The target is an AbiEii/AbiGii toxin family nucleotidyl transferase from a Chloroflexota bacterium, or possibly one domain of it. The site addressed here by a nanobody spans helices, strands and the loops between them.

Target sequence: MTEDVLDYADFVLMVIDALSESDIPYLIGGSVATWAWGEPRATRDLDLIVEIPADAVENLSEALTKRDMPLPAEVIKDRIKDSRGDVPLNAIHEASGYKADLYLLRKGDAFRQKAFKRRVLVDLGPGLGELYLHTPEDLIVYKLLYYSISQQTKHIRDISSVVQTMGDELDMNYIQKWVAIKELGAIWNSVLQQIRSQG

Starting nanobody: QVQLQESGGGLEQPGGSLRLSCATSGVNFSILLMGWYRQAPGKQRELVATFYFNGTTRYADFVEGRFTISRDNAKNTVYLQMNGLRPEDTAVYYCHAIVYDLVLGNSELYWGQGTQVTVSS

Predicted starting complex, target first:
């Protein structure tokens, strides 16, 4: 009897292999990036920022489909054309249901462009190896943004764990600059006050 | 709300035939991948057949030409014609779909509740 259960780490590497085969640069955010900078927690989702040129769409669709994560080329093209609402592409592994959310790098998104250039190569251990991730500062800014949209408390816990783990290594001026630009000050101040009251 | 409804399972003799169907509801302006998995007692769920969004099909090796997947595009309904049934085909057969929503831009995977196929020895 063959064990066909897909391990989450194997899923992550399948996604990265499909992107690499298609010459698509990436960075990983979300919960996986929190593993590098804060307290790990279980997840079934994978969040990435990717740069997909128009001429790579067919190759990406084929690379994903042959890895049992079918994504039609016309869906990718539609998402590239429609910049509304920062809606990601979803690559879903058929048998396991694991899902990768591929957020597009767009020229008009100054913060995402900055974060993409700042991406860091981090060794995540034997199962995953070295992967490109957000910096801890960019991870914090994105989690503040996602909390402002979704109100999910997990984002606040992740931010708190990154702040406490990284301590003085965080570039607080960089975070404050983008928090101000993105109008996230109320949330950020609340998180900082919560950390102080626990201390 | 997307729902998948399977029908057509039952008891059959070796060498016999069954036709499974899976209808979708709650889908609007979407691209669909649809197909069938099966799960025998004590075994993991395994692919049987897929009808891709571009009209191509994929079959597991154990099918050996005995099963045919087809789709009524107007009804978003997929069929599995099962011929030459064997006792080893006894399992719960699950419809699945990936719905690529062209309005909202998101995609989701859905499973039906399953339909029992039993092939007596």
């Amino acid at each position: 009897m063959t064990e066909d259960v897909l391990d989450y780490a194997d899923f992550v590497l399948m996604v990265i292999d499909a992107l690499s085969e298609s010459d698509i640069p990436y960075l990983i955010g979300g919960s996986v990036a929190t593993w590098a900078w804060g307290e790990p927690r279980a997840t079934r989702d994978l969040d990435l920022i990717v740069e997909i040129p128009a001429d790579a769409v067919e190759n990406l669709s084929e690379a994903l489909t042959k890895r049992d994560m079918p994504l039609p080329a016309e869906v990718i093209k539609d998402r590239i054309k429609d910049s509304r609402g920062d809606v990601p592409l979803n690559a879903i592994h058929e048998a396991s249901g694991y899902k990768a959310d591929l957020y597009l790098l767009r020229k008009g998104d100054a913060f995402r462009q900055k974060a993409f250039k700042r991406r860091v190569l981090v060794d995540l251990g034997p199962g995953l190896g070295e992967l490109y991730l957000h910096t801890p500062e960019d991870l914090i800014v994105y989690k503040l943004l996602y909390y402002s949209i979704s109100q999910q408390t997990k984002h606040i816990r992740d931010i708190s764990s990154v702040v406490q783990t990284m301590g003085d290594e965080l570039d607080m001026n960089y975070i404050q600059k983008w928090v101000a630009i993105k109008e996230l000050g109320a949330i950020w101040n609340s998180v900082l006050q919560q950390i102080r009251s626990q201390g | 709300q997307v729902q998948l409804q399977e029908s057509g399972g039952g008891l059959e003799q070796p060498g016999g035939s069954l036709r499974l169907s899976c209808a979708t509801s709650g889908v609007n302006f979407s691209i669909l991948l649809m197909g069938w998995y099966r799960q025998a007692p004590g075994k993991q769920r395994e692919l049987v057949a897929t009808f891709y969004f571009n009209g191509t099909t994929r079959y597991a090796d154990f099918v050996e030409g005995r099963f045919t997947i087809s789709r009524d595009n107007a009804k978003n309904t997929v069929y599995l014609q099962m011929n030459g049934l064997r006792p080893e085909d006894t399992a719960v057969y699950y419809c699945h779909a990936i719905v690529y929503d062209l309005v909202l831009g998101n995609s989701e995977l859905y499973w039906g509740q399953g339909t029992q196929v039993t092939v007596s020895s």

All structures and changes in binding described here were computed, not measured. Numbering is sequential along each chain, without an antibody scheme. Each candidate was made from, and compared with, the best design so far: the incumbent.

The first candidate was L33D+Y52Q+G105Q, and its predicted binding was weaker. The binder's L33 (CDR1) and Y52 (CDR2) had rested on target P70 and T65, respectively, while G105 (CDR3) grazed the area around target R79. No reliable pose emerged. Polar replacements may have spoiled the packing, but no single edit could be blamed.

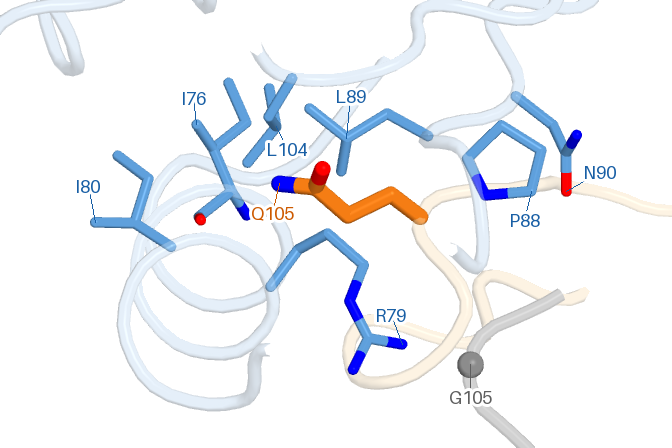
G105Q overlaid on the earlier pose near target R79, P88 and N90, with the old side chain gray, the new one orange and target residues blue. These views use one predicted model apiece and draw its polar contacts as dashes; a bond that most other predictions lack is treated as absent in the text.

With F53M, predicted affinity decreased. The CDR2 phenylalanine had lain against target P70 and P72, and the methionine variant could not be placed confidently. Prolines stack well on aromatic rings, which a flexible chain probably imitates poorly.

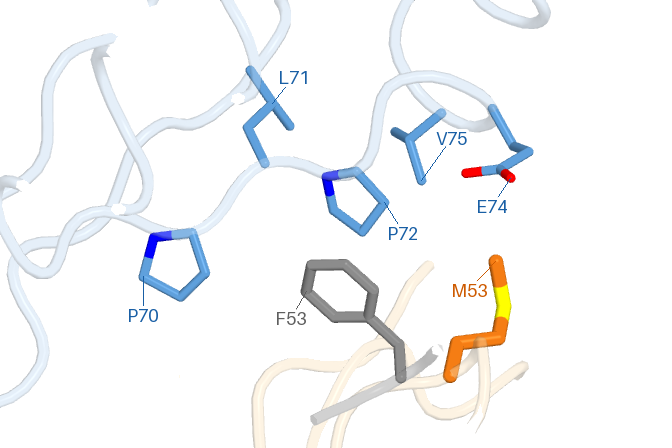
F53M beside target P70, L71 and P72.

S107L, in CDR3, had a negative predicted effect. The serine had nestled against target N90 and hydrogen-bonded to it through the backbone. The variant's pose was uncertain, but a bulkier side chain could hinder that close approach.

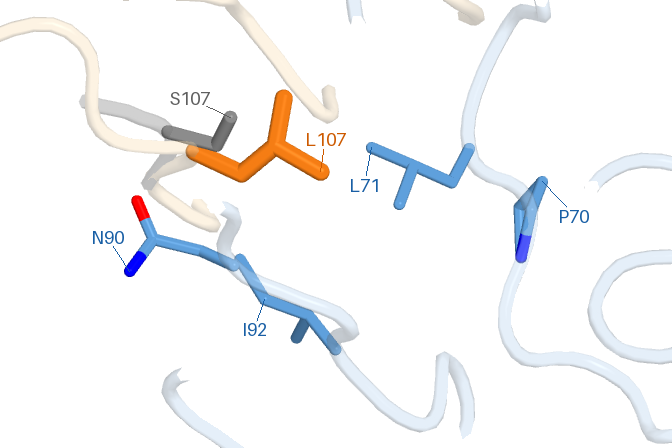
S107L superimposed on the earlier pose near target N90 and I92.

Y100K was expected to reduce affinity. This CDR3 tyrosine had covered target L71, P72 and V75 and hydrogen-bonded to the backbone of P70. Lysine, which gave no dependable pose, presumably made a poor substitute for a broad ring on that nonpolar patch.

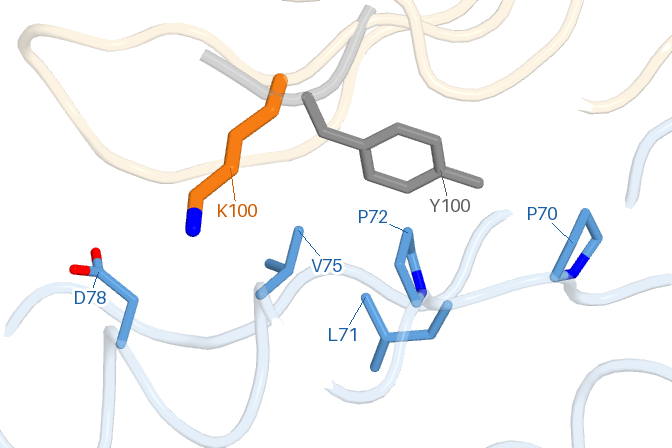
Y100K laid onto the earlier pose by target P70, L71, P72 and V75.

For F53Y+N54D+L104R, predicted binding was far stronger, and this became the incumbent. The binder's Y53 kept the contacts with target P70 and P72, leaned on T65, and added hydrogen bonds to S61 and T65. Binder position 54 had no lasting contact before or after, and position 104 stayed peripheral, brushing target V87.

Elsewhere, the binder's L32 gained contact with both prolines and L33 with target E94, while Y100 let go of target P70, L71 and P72. The new tyrosine hydroxyl was the most visible explanation for the gain, though the edits were not separated.

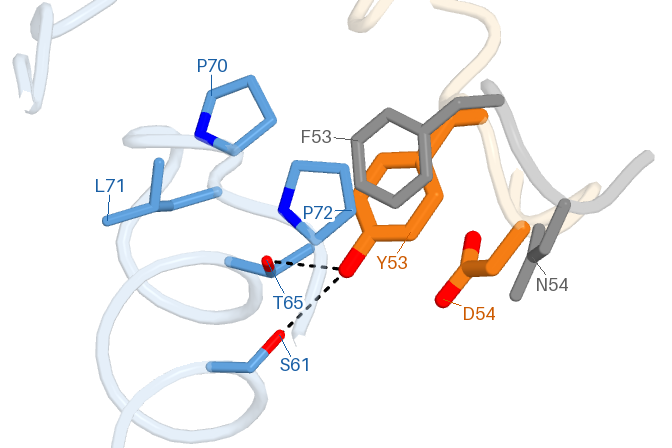
F53Y and N54D with target S61, T65, P70 and P72.

Predicted affinity decreased sharply with H96Q+N106Y+L109T, all in CDR3. The binder's H96 had pressed against target E94, whereas N106 only skimmed target N90, and L109 the area around I92. With no trustworthy pose, losing the histidine contact and crowding by the tyrosine remained just possibilities.

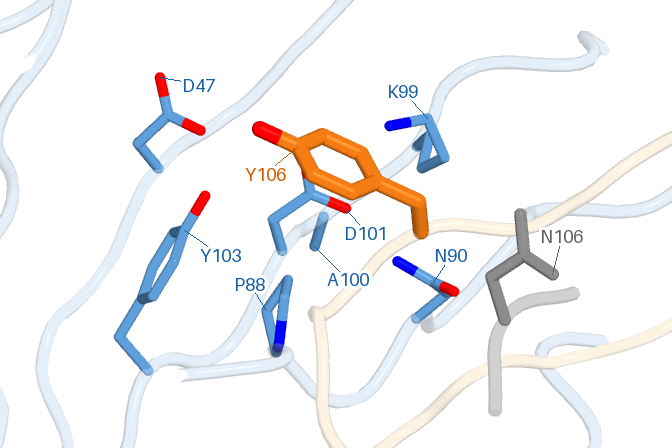
N106Y overlaid on the earlier pose near target N90, K99 and D101.

Y53D had a strongly negative predicted effect. The tyrosine had combined hydrogen bonds to target S61 and T65 with packing over both prolines, and its replacement left the binding mode unresolved. Aspartate can accept hydrogen bonds but is short and charged. Like methionine earlier, it suggested that this position needed a ring.

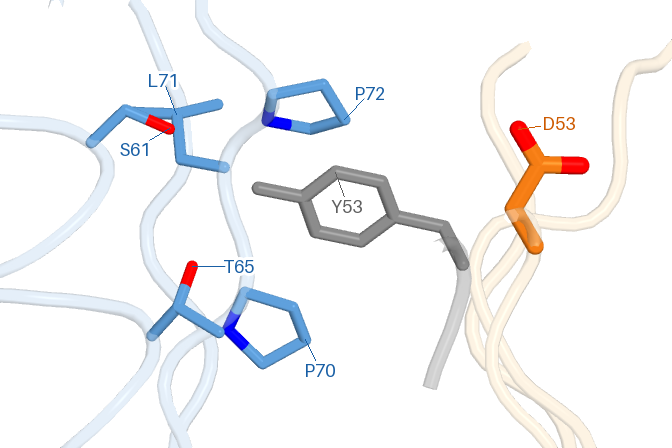
Y53D beside target S61, T65, P70 and P72.

G105T was expected to reduce affinity. The incumbent's glycine hydrogen-bonded through its backbone to target R79. Threonine also bonded to R79, and the binder's S107 picked up target I92, so the contacts did not explain the decline. The loop may have relied on glycine's conformational freedom.

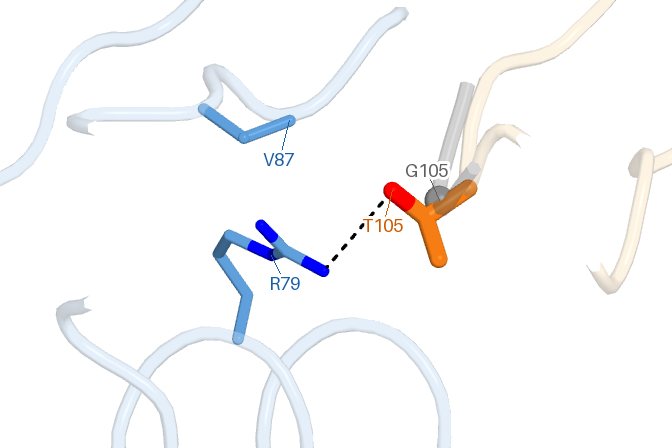
G105T next to target R79 and V87.

Y100L+S107T+E108P made predicted binding much weaker. In the incumbent, Y100 lay on target V75 and hydrogen-bonded to R79, S107 held target N90, and E108 hardly reached target I92. No convincing pose was found. The missing hydroxyl at 100, branching at 107 or proline's backbone constraint could each have disturbed CDR3.

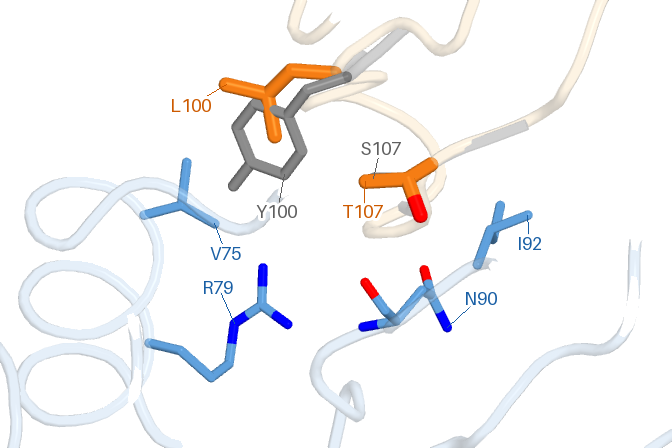
S107T and Y100L superimposed on the earlier pose near target V75, R79, N90 and I92.

With S107D, predicted affinity decreased greatly. The serine's backbone bond and snug fit against target N90 gave way to an uncertain pose. Since both a hydrophobic and an acidic replacement had fared poorly, serine's small size may have been what mattered.

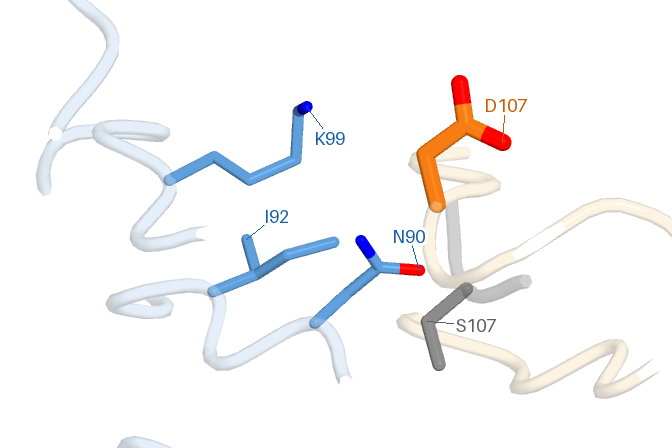
S107D laid onto the earlier pose by target N90, I92 and K99.

The predicted effect of L32N, in CDR1, was negative. Leucine had packed against target P70 and P72, but asparagine held no consistent contact, probably being too polar for those rings. The binder's T50, Y52 and Y53 also lost hydrogen bonds to target E94, D68 and S61, respectively. New contacts from binder Y52 and Y100 around target P70 apparently did not compensate.

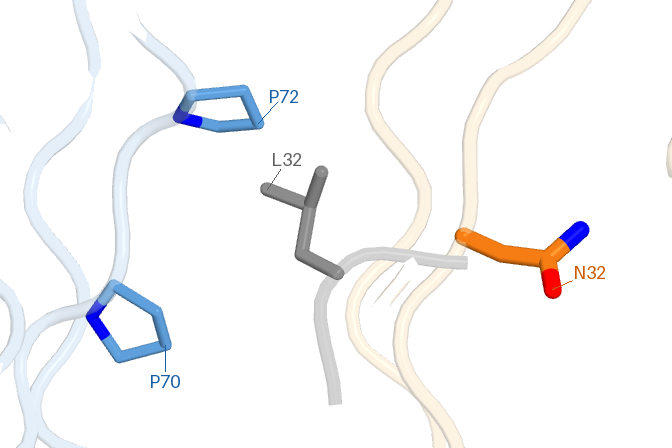
L32N beside target P70 and P72.

L32P was expected to enhance affinity, and it joined the incumbent's edits. Proline preserved the packing on target P70 and P72. The binder's Y52 gained contact with P70 and its Y100 a hydrogen bond to target D78, while framework Y37 and T50 lost contacts with target A95 and E94, respectively. Proline plausibly stiffened CDR1 while keeping it nonpolar.

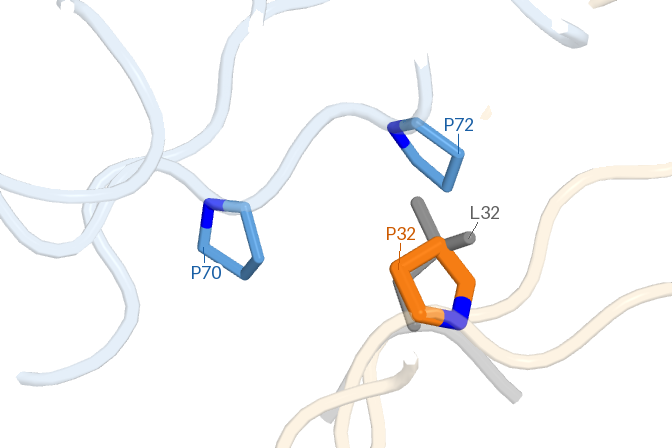
L32P beside target P70 and P72.

L33P+I98A+N106D had a large negative predicted effect. The binder's L33 and I98 had both lain against target P70 and E94, with I98 also reaching I92, whereas N106 was marginal. The variant had no clear placement. Shrinking two neighboring hydrophobic side chains may have hollowed out the interface, although the aspartate could also have contributed.

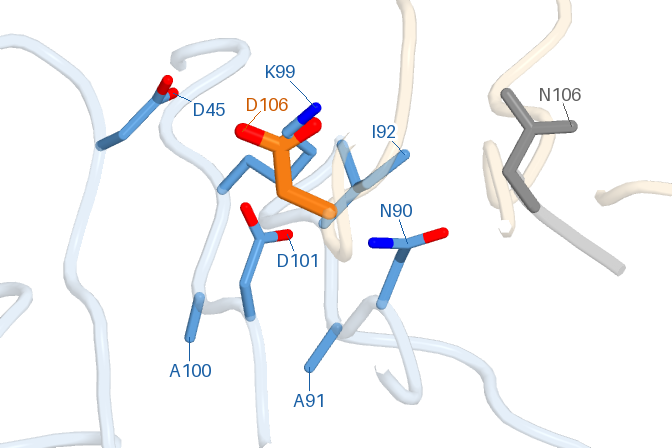
N106D overlaid on the earlier pose near target N90, K99 and D101.

Predicted binding was weaker with Y52F. Phenylalanine retained the packing on target T65 and P70 but lacked the hydrogen bond to D68. The binder's Y53 also slipped off target L71, while H96 gained a bond to target E94. Because the edit removed only a hydroxyl, the D68 bond was the likeliest cause.

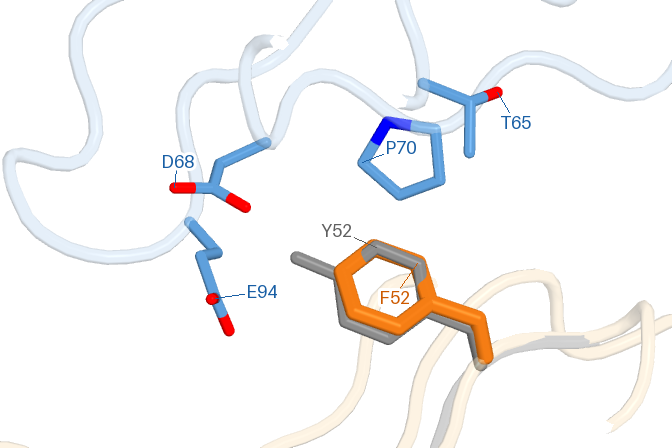
Y52F with target T65, D68 and P70.

P32D was expected to reduce affinity substantially. The binder's proline had sat against target P70 and P72, and aspartate yielded no credible pose. As with asparagine, a polar group seemed ill suited to this surface, and a charge would be costlier still to bury.

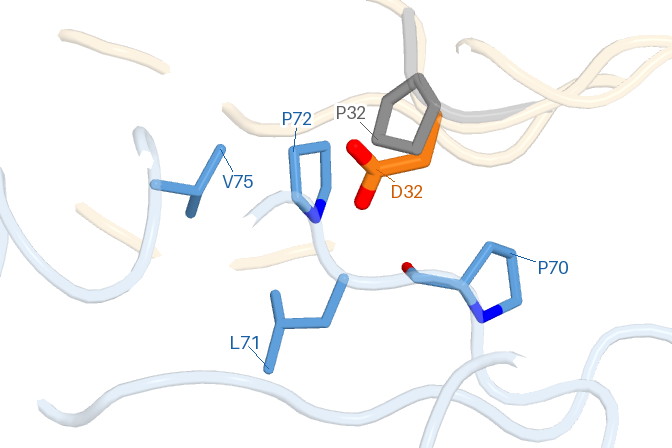
P32D superimposed on the earlier pose near target P70 and P72.

For Y52L+I98P+S107N, predicted affinity decreased steeply. These edits altered the binder's contacts with target T65 and D68 (Y52), P70 and I92 (I98), and N90 (S107). Where the variant would sit was unclear. Leucine could not supply the D68 bond, proline might distort CDR3, and asparagine enlarged position 107, but their shares were unknown.

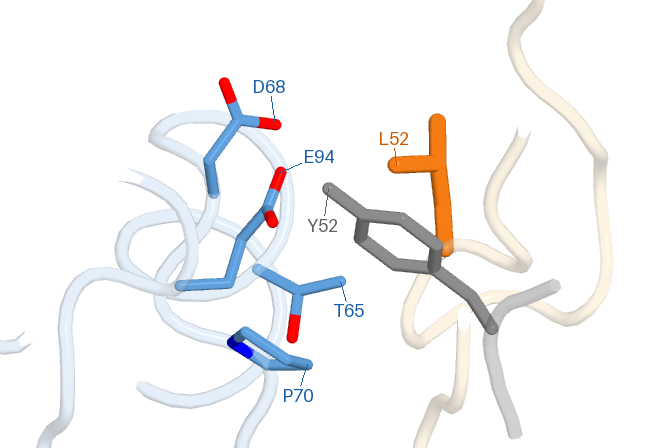
Y52L laid onto the earlier pose by target T65, D68 and P70.

The best design overall was L32P+F53Y+N54D+L104R. Its predicted binding was far stronger than that of the starting nanobody, with moderate confidence in the modelled interface.

Final nanobody: QVQLQESGGGLEQPGGSLRLSCATSGVNFSIPLMGWYRQAPGKQRELVATFYYDGTTRYADFVEGRFTISRDNAKNTVYLQMNGLRPEDTAVYYCHAIVYDLVRGNSELYWGQGTQVTVSS

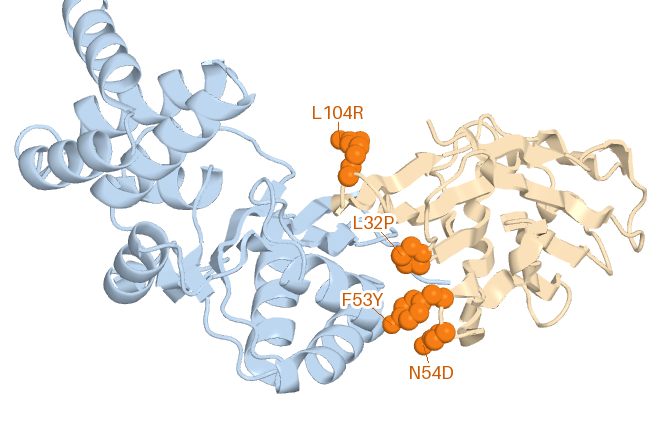
The final complex, with the target pale blue, the binder pale orange and side chains that differ from the start as orange spheres.

The predictions favored a nonpolar cover over target P70 and P72, formed by the binder's P32, L33, I98 and the rings of Y52 and Y53. Tyrosine suited 52 and 53, apparently because it could pack while hydrogen-bonding to target D68, or to S61 and T65. In CDR3, the preference was for tyrosine at 100, facing target V75, D78 and R79, glycine at 105, and a small serine at 107 against target N90. The binder's R58 salt bridge to target D68 and Y37 hydrogen bond to E94 completed the modelled interface, though neither residue was varied.

The predictions disfavored polar or charged side chains at binder position 32, losing the ring at 53 or the hydroxyl at 52, lysine at 100, and anything larger among the substitutions tried at 105 and 107.